# Fitting a helical minibinder to a bacterial DUF4180 protein

A methionine sits on one helix of the target, a bacterial DUF4180 domain-containing protein, offering a flexible, oily side chain at the binding site. Here a 63-residue minibinder is varied against that site. All structures and outcomes are computed predictions, and none has been tested in the laboratory.

Target sequence: MNIQTHLINNTKVAEVISDEMIIRTAEDGLGLLGDIYYQGFDNLIIYDRNITVDFFDLKNRIAGEILQKFSNYRVRLAIVGDFTNYSGKSIRDFIFESNKMGHINFVSSLSEALAKLSKR

Starting binder: MTEKEIRRAIKEFLIIQATLYKLNLRAEIDAGELSKEEQKIKQEIINLYMAAISYLEEIEKND

Predicted starting complex, target first:
């Protein structure tokens, strides 16, 4: 796993670069959060390919557990991927509303992620 | 902390809590755990979060 640093409008953002599954559980998420938080990041970019697909099945509570840990560290998140194939109403509504709130963001590109996280 | 900094911190906290509350509501709906009455009650809590956030945003416009 490699962390790419971005500095945009005085905002420090960590991008996770990996070909591996990084986040399978809330415990994996907490480990990553600890690493980036103590390196001085409070903004994180991760790709959907590095997160368990079970994250997107809201009823299993994996997303809730992981994002609760992110909120405890006050880390803003952008997940980069293709979210157009999610057909369930709950996941689509959550993605839409989460993107409006801006703490957890689901975006289609690195450029979009950087733009979202560089705004307060 | 200045008064402006305090208000901004409160707003950020409320956004985080509203985001998590909405996520958990969607999880409960998908799991079939809530009656329509329970969903209405939880939606009212979301409405309070959003009202508080809007109030703080209005104050910020005058800063």
């Amino acid at each position: 796993m490699n962390i790419q640093t971005h500095l945009i409008n005085n905002t420090k953002v960590a991008e996770v670069i990996s070909d591996e599954m990084i986040i399978r559980t809330a415990e994996d998420g907490l480990g990553l959060l600890g690493d980036i938080y103590y390196q001085g990041f409070d903004n994180l970019i991760i790709y959907d390919r590095n997160i368990t697909v079970d994250f997107f099945d809201l009823k299993n509570r994996i997303a809730g557990e992981i994002l609760q840990k992110f909120s405890n560290y006050r880390v803003r998140l952008a997940i980069v991927g293709d979210f157009t194939n999610y057909s369930g109403k709950s996941i689509r509504d959550f993605i839409f509303e989460s993107n409006k709130m801006g703490h957890i963001n689901f975006v289609s590109s690195l450029s979009e992620a950087l733009a979202k996280l560089s705004k307060r | 902390m200045t008064e402006k900094e305090i208000r901004r911190a409160i707003k950020e906290f409320l956004i985080i809590q509203a985001t998590l509350y909405k996520l958990n509501l969607r999880a409960e709906i998908d799991a079939g755990e809530l009656s329509k009455e329970e969903q209405k009650i939880k939606q009212e809590i979301i409405n309070l979060y959003m009202a508080a956030i809007s109030y703080l945003e209005e104050i910020e416009k005058n800063d």

Each step mutates the best design so far, and its mutations are carried forward only if they improve on it.

## Step 1: M50I

Binder M50, on the second helix, rests against target M101. What happens when it becomes a shorter, branched isoleucine?

Result: Predicted affinity is about the same, and methionine stays. I50 makes no lasting target contact, but binder Q17 gains hydrogen bonds to target Q68 and S71, which may compensate.

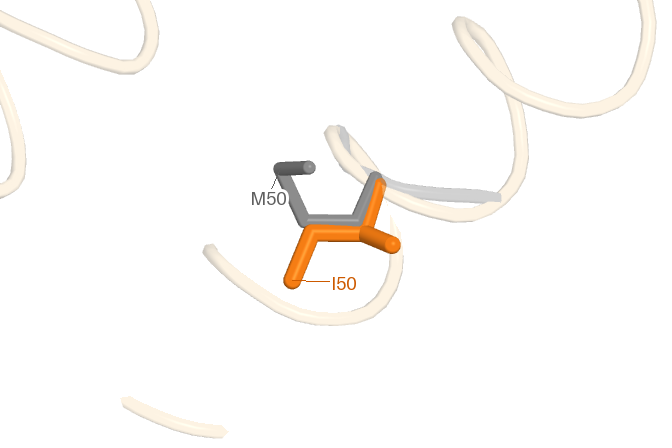
M50I, with the old binder laid onto the new pose, the old side chain gray and the new orange; target residues, blue in other close-ups, are too distant to be drawn. These views use one predicted model apiece and draw its polar contacts as dashes; the discussion ignores those that don't recur across predictions.

## Step 2: R26G

Binder R26, on the first helix, lies against target L58, S90 and D93, forming a salt bridge with the last. What does removing its side chain do?

Result: The modelled interaction gets much stronger, and R26G is kept. G26 only grazes L58 and S90, while binder K22 now settles against target D93 and E97. The bulky arginine may have cost more in crowding than its salt bridge repaid.

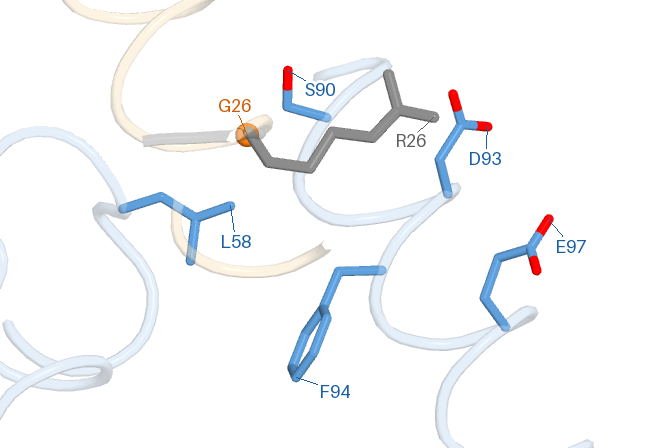
R26G, with target L58, S90, D93, F94 and E97.

## Step 3: E33Y

In the binder's loop, E33 forms a salt bridge with target R61. How does an uncharged, aromatic tyrosine compare?

Result: Predicted affinity falls, so glutamate stays. Y33 finds no stable partner, which suggests that the charge pair is useful in this version of the binder.

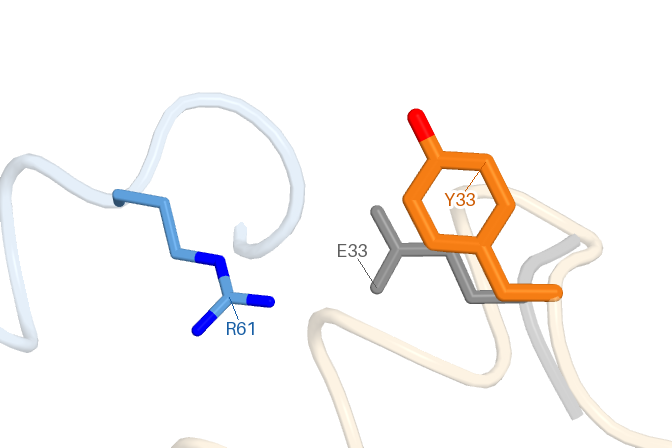
E33Y, with target R61.

## Step 4: A31E

Binder A31, late in the first helix, just brushes target K59. What follows from placing a glutamate there?

Result: The mutation is predicted to weaken binding and is dropped. E31 leans on K59 and forms a salt bridge with target R61, so the new contacts do not explain the loss. Repulsion from the binder's nearby D30 and E33 is one possibility.

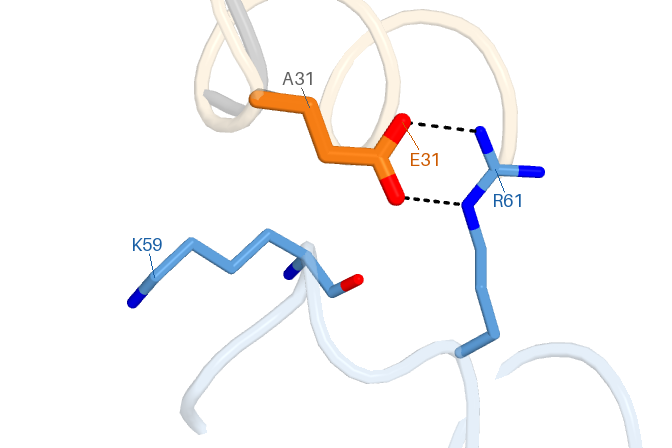
A31E, with target K59 and R61.

## Step 5: L20S and K22R

On the binder's first helix, L20 touches target L67 and Q68, while K22 lies along target D93, F94 and E97. What if they become serine and arginine?

Result: The pair is inferior by the score, and neither is kept. S20 has no steady contact, and R22 retains only E97, with which it forms a salt bridge. Lost nonpolar packing is a likely cause, though the two effects cannot be separated.

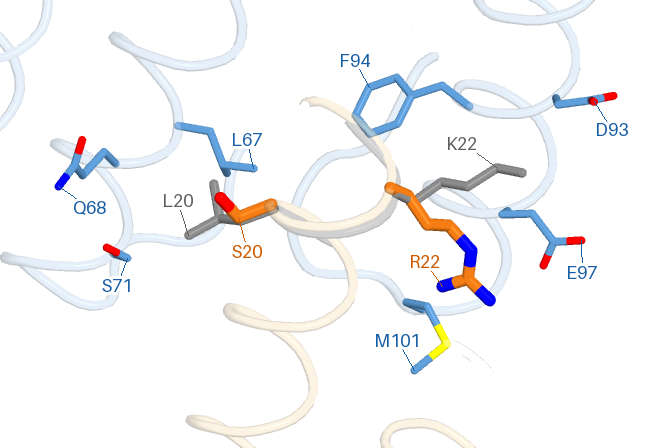
L20S and K22R, with target L67, Q68, D93, F94 and E97 among the residues drawn.

## Step 6: F13E

Binder F13, on the first helix, has no consistent contact with the target. Does trading its ring for an acidic side chain matter?

Result: Predicted affinity rises, and F13E joins R26G. E13 forms a salt bridge with target R74, so the gain probably comes from giving an idle position a complementary charge.

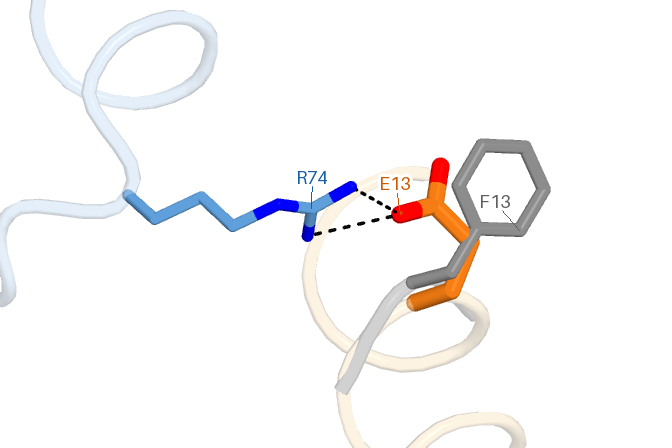
F13E, with target R74.

## Step 7: L23V and I46F

Binder L23 sits against target A63, G64, L67 and F94, while binder I46, on the second helix, scarcely reaches target E97. What comes of shrinking the first to valine and enlarging the second to phenylalanine?

Result: Together they are predicted to strengthen binding, and both are carried forward. V23 keeps A63, L67 and F94, and F46 presses on target E97 and M101, although binder K22 loses a salt bridge with E97. The ring's broader coverage may help, but this step alone cannot assign the credit.

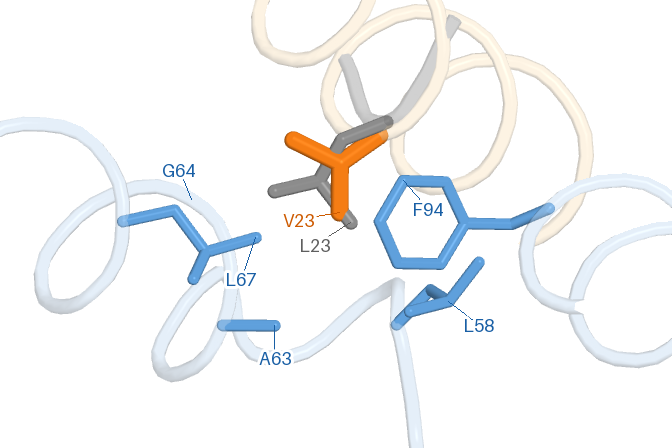
L23V, with target L58, A63, G64, L67 and F94.

## Step 8: F46H

Binder F46 now covers target E97 and M101. How does histidine, a smaller and more polar ring, fare in its place?

Result: The modelled interaction gets far weaker, so phenylalanine remains. H46 merely skims target D93, and the binder shifts. Binder E13 and I16 lose target R74 and binder A18 loses M101, despite new contacts from binder Q17 and T19. A large nonpolar ring here seems to help seat this design.

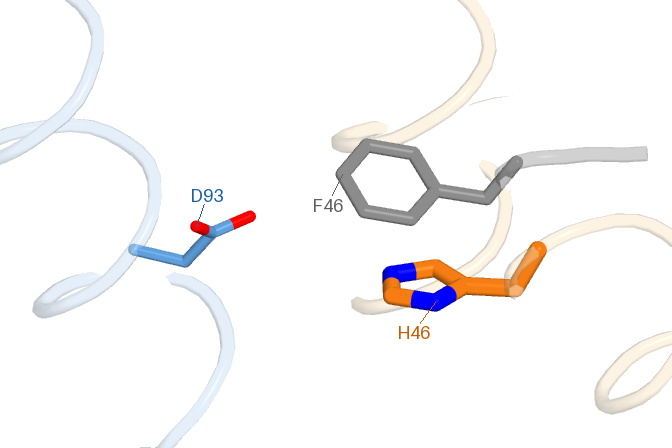
F46H, with the old binder laid onto the new pose and target D93 drawn.

## Step 9: N24E

Binder N24, on the first helix, lightly touches target R61 and G64. What does a negative charge do here?

Result: The score hardly moves, and N24 is retained. E24 forms a salt bridge with R61, and binder V23 reaches G64. However, binder T19 and L20 lose target I104 and S71 respectively, perhaps cancelling any gain.

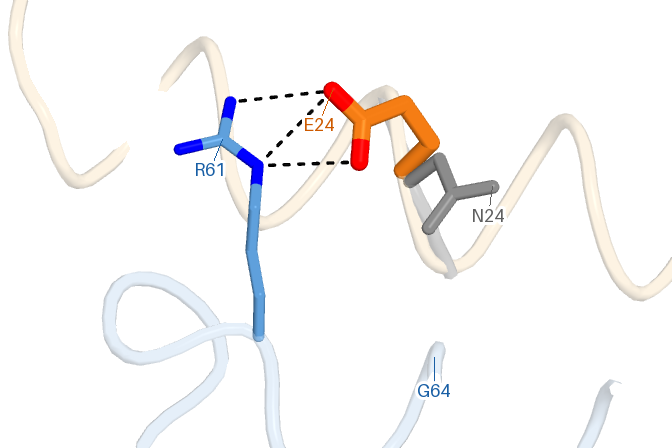
N24E, with target R61 and G64.

## Step 10: M50K

Binder M50 still rests on target M101. What is the effect of lysine, similarly long but positively charged?

Result: Predicted affinity falls sharply, and the mutation is discarded. K50 holds no steady contact, and the binder moves, losing contacts with target R74 and between binder A18 and M101 while picking up others. Since isoleucine also lost the M101 contact without penalty, the likelier trouble is a charge in nonpolar surroundings.

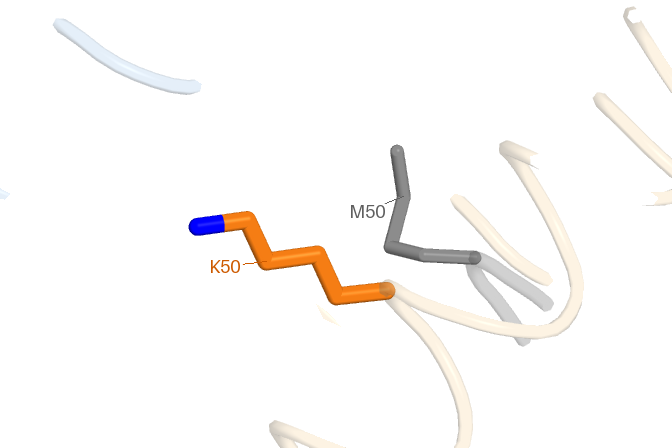
M50K, with the old binder laid onto the new pose and no target residue near enough to draw.

## Step 11: E33Y

Binder E33 still pairs with target R61. How does tyrosine compare now that F13E, L23V and I46F are present?

Result: This time predicted binding is essentially unchanged, and E33 stays. Y33 again lacks a stable partner. The mutations adopted since step 3 may make the loop's salt bridge less important.

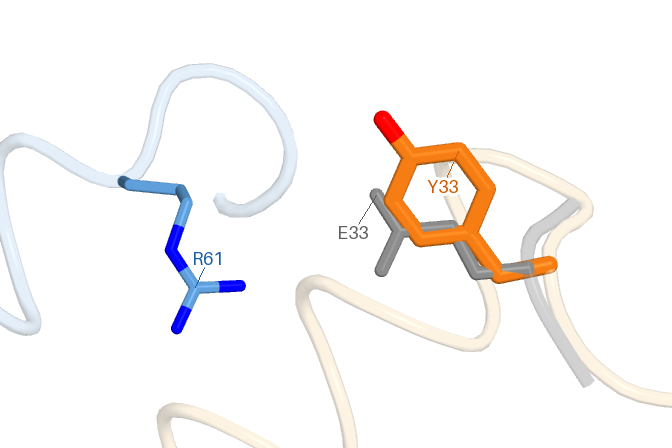
E33Y, shown with target R61.

## Step 12: R8E

Binder R8, early in the first helix, makes no lasting target contact. Does reversing its charge change anything?

Result: The variant scores about level with the best design so far and is not adopted. E8 also stays clear of the target, probably leaving its charge little to act on.

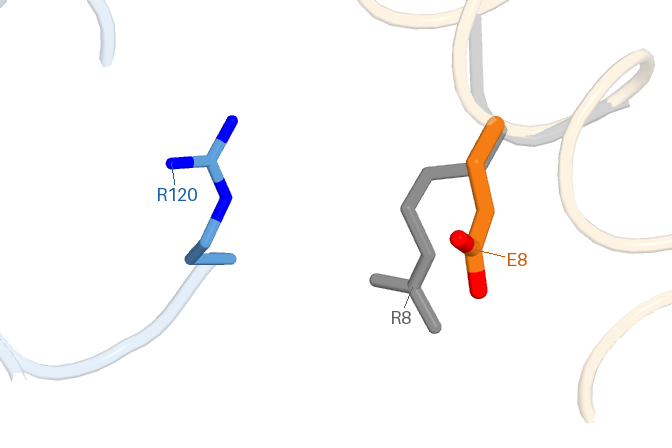
R8E, with target R120.

## Step 13: I16Q

On the first helix, binder I16 nestles against target S71, R74 and H103. What happens with a polar glutamine?

Result: Predicted affinity holds steady, and isoleucine is retained. Q16 keeps S71 and H103 and adds a hydrogen bond to S71, which may offset losing R74.

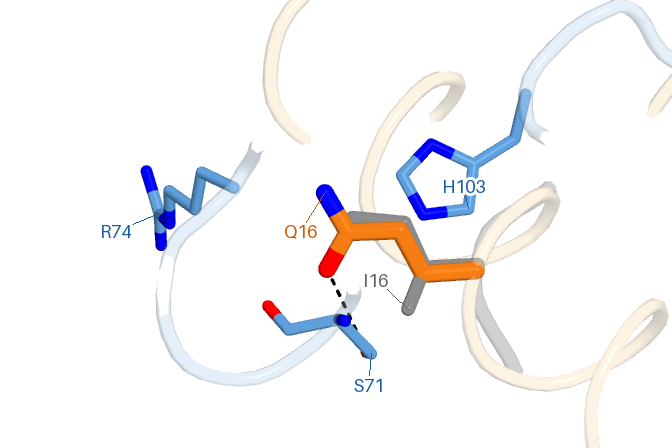
I16Q, with target S71, R74 and H103.

## Step 14: A18G

Binder A18, on the first helix, sets its methyl group against target M101. What if glycine takes its place?

Result: The modelled interaction is much the same, and A18 stays. G18 makes only glancing contact with M101, so the methyl group appears to contribute little.

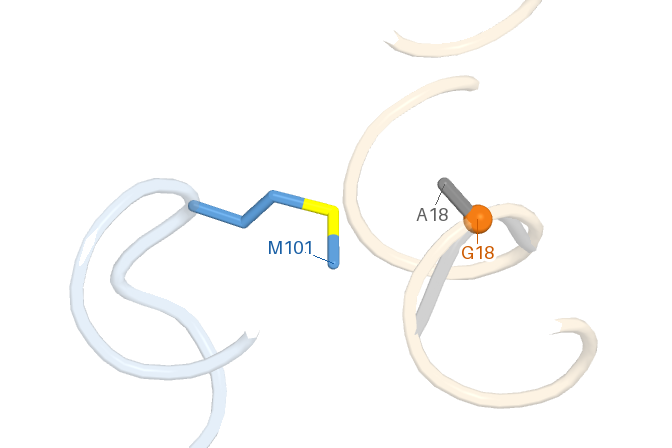
A18G, with target M101.

## Step 15: R8K and V23L

Binder R8 has no steady partner, while binder V23 meets target A63, L67 and F94. What do lysine at 8 and a return to leucine at 23 bring?

Result: There is no clear change by the score, and neither is adopted. K8 brushes target R120 and L23 adds target G64, while binder L20 loses target S71. Both mutations preserve side-chain character, which may explain the tie.

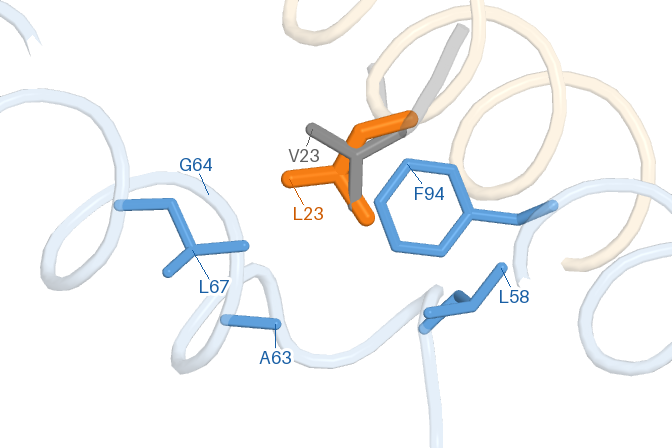
V23L, with target L58, A63, G64, L67 and F94.

## Step 16: K22F

Binder K22 stretches across target D93, F94 and E97. How does an uncharged phenylalanine behave there?

Result: Binding is predicted to stay about the same, so lysine remains. F22 touches the same residues, suggesting that covering this surface matters more than carrying a positive charge.

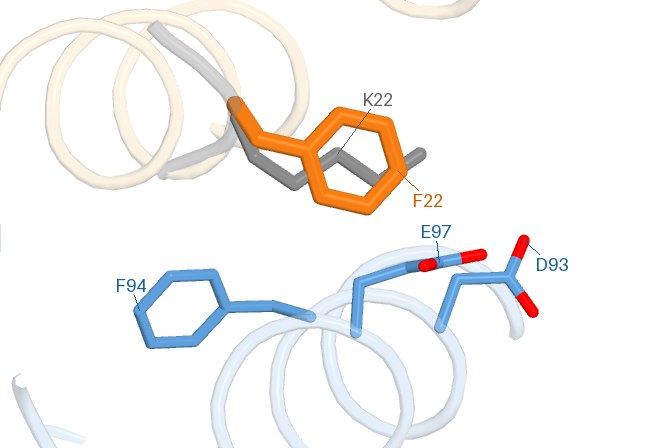
K22F, with target D93, F94 and E97.

## Step 17: V23L

Binder V23 contacts target A63, L67 and F94. What does restoring leucine do on its own?

Result: Predicted affinity is little changed, and valine stays. L23 adds target G64 to no evident benefit. With the two residues interchangeable here, I46F is the likely source of the gain in step 7.

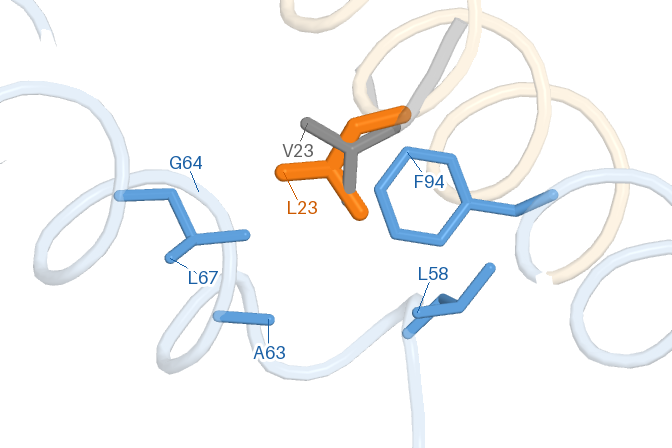
V23L alone, with target L58, A63, G64, L67 and F94.

## Step 18: R8Y

Binder R8 remains without a regular target contact. What difference does an aromatic tyrosine make?

Result: Little, by the score, and arginine is retained. Y8 only grazes target R76 and R120, while binder I16 loses target R74. Position 8 seems too peripheral to matter much.

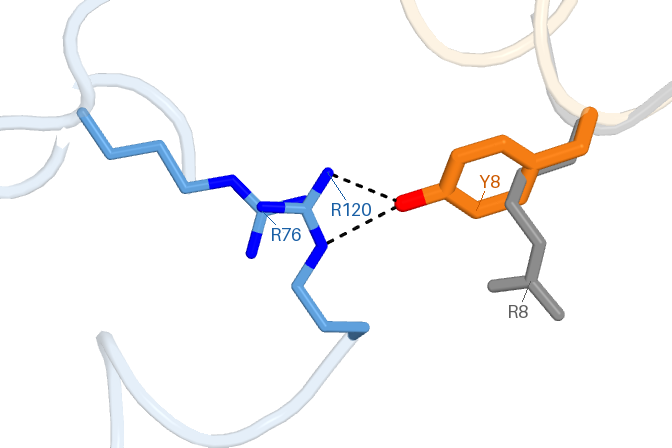
R8Y, with target R76 and R120.

## Step 19: A27V

Binder A27, on the first helix, tucks against target L58 and R61. What happens with the bulkier valine?

Result: The modelled interaction is about as strong as before, and alanine stays. V27 keeps both neighbours, and binder D30 gains contact with target K59. There appears to be room for the extra bulk but little reward.

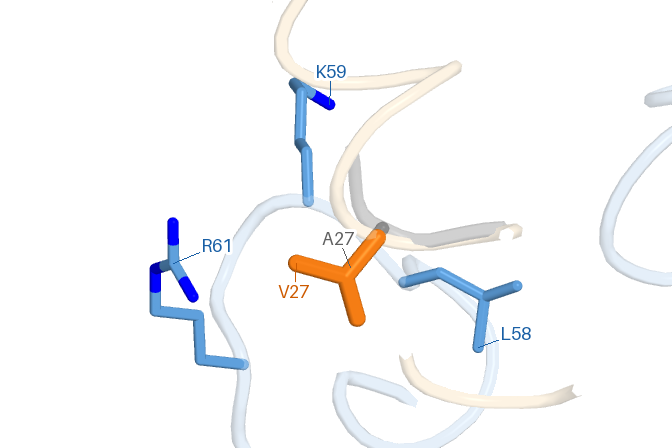
A27V, with target L58, K59 and R61.

## Which design ranks best?

The best design carries F13E, L23V, R26G and I46F. It is far superior to the start by the score, and its interface is predicted with confidence.

Final binder: MTEKEIRRAIKEELIIQATLYKVNLGAEIDAGELSKEEQKIKQEIFNLYMAAISYLEEIEKND

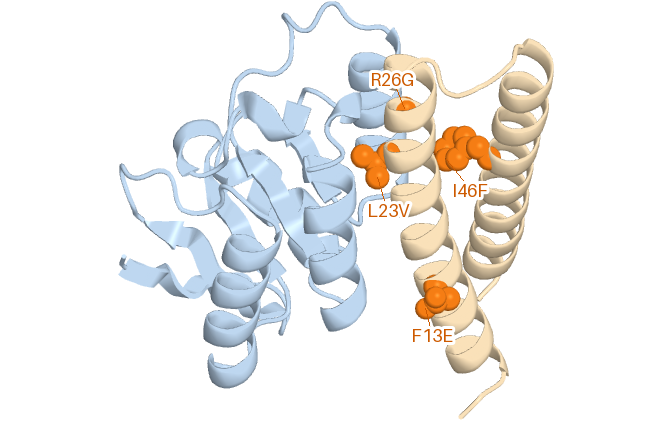
The whole final complex, with the target pale blue, the binder pale orange and the side chains that differ from the start as orange spheres.

## What does this target want from a binder?

The predictions favor a largely nonpolar core. On the binder's first helix, T19, L20, K22 and V23 cover the patch around target L67 and F94. Valine or leucine serves at 23, and lysine or phenylalanine at 22. Binder I15, A18, F46 and M50 gather around target M101, with phenylalanine preferred at 46 and a nonpolar side chain at 50. At binder position 26, glycine does far better than arginine.

Around that core, the predictions favor glutamate at binder position 13, facing target R74, and less consistently at 33, facing target R61. Further salt bridges to R61 bring no predicted gain. Binder positions 8, 16, 18, 24 and 27 tolerate the mutations tried.

The binder changes to avoid, by these predictions, are histidine at 46, lysine at 50, arginine at 26, glutamate at 31 and the combination of L20S with K22R.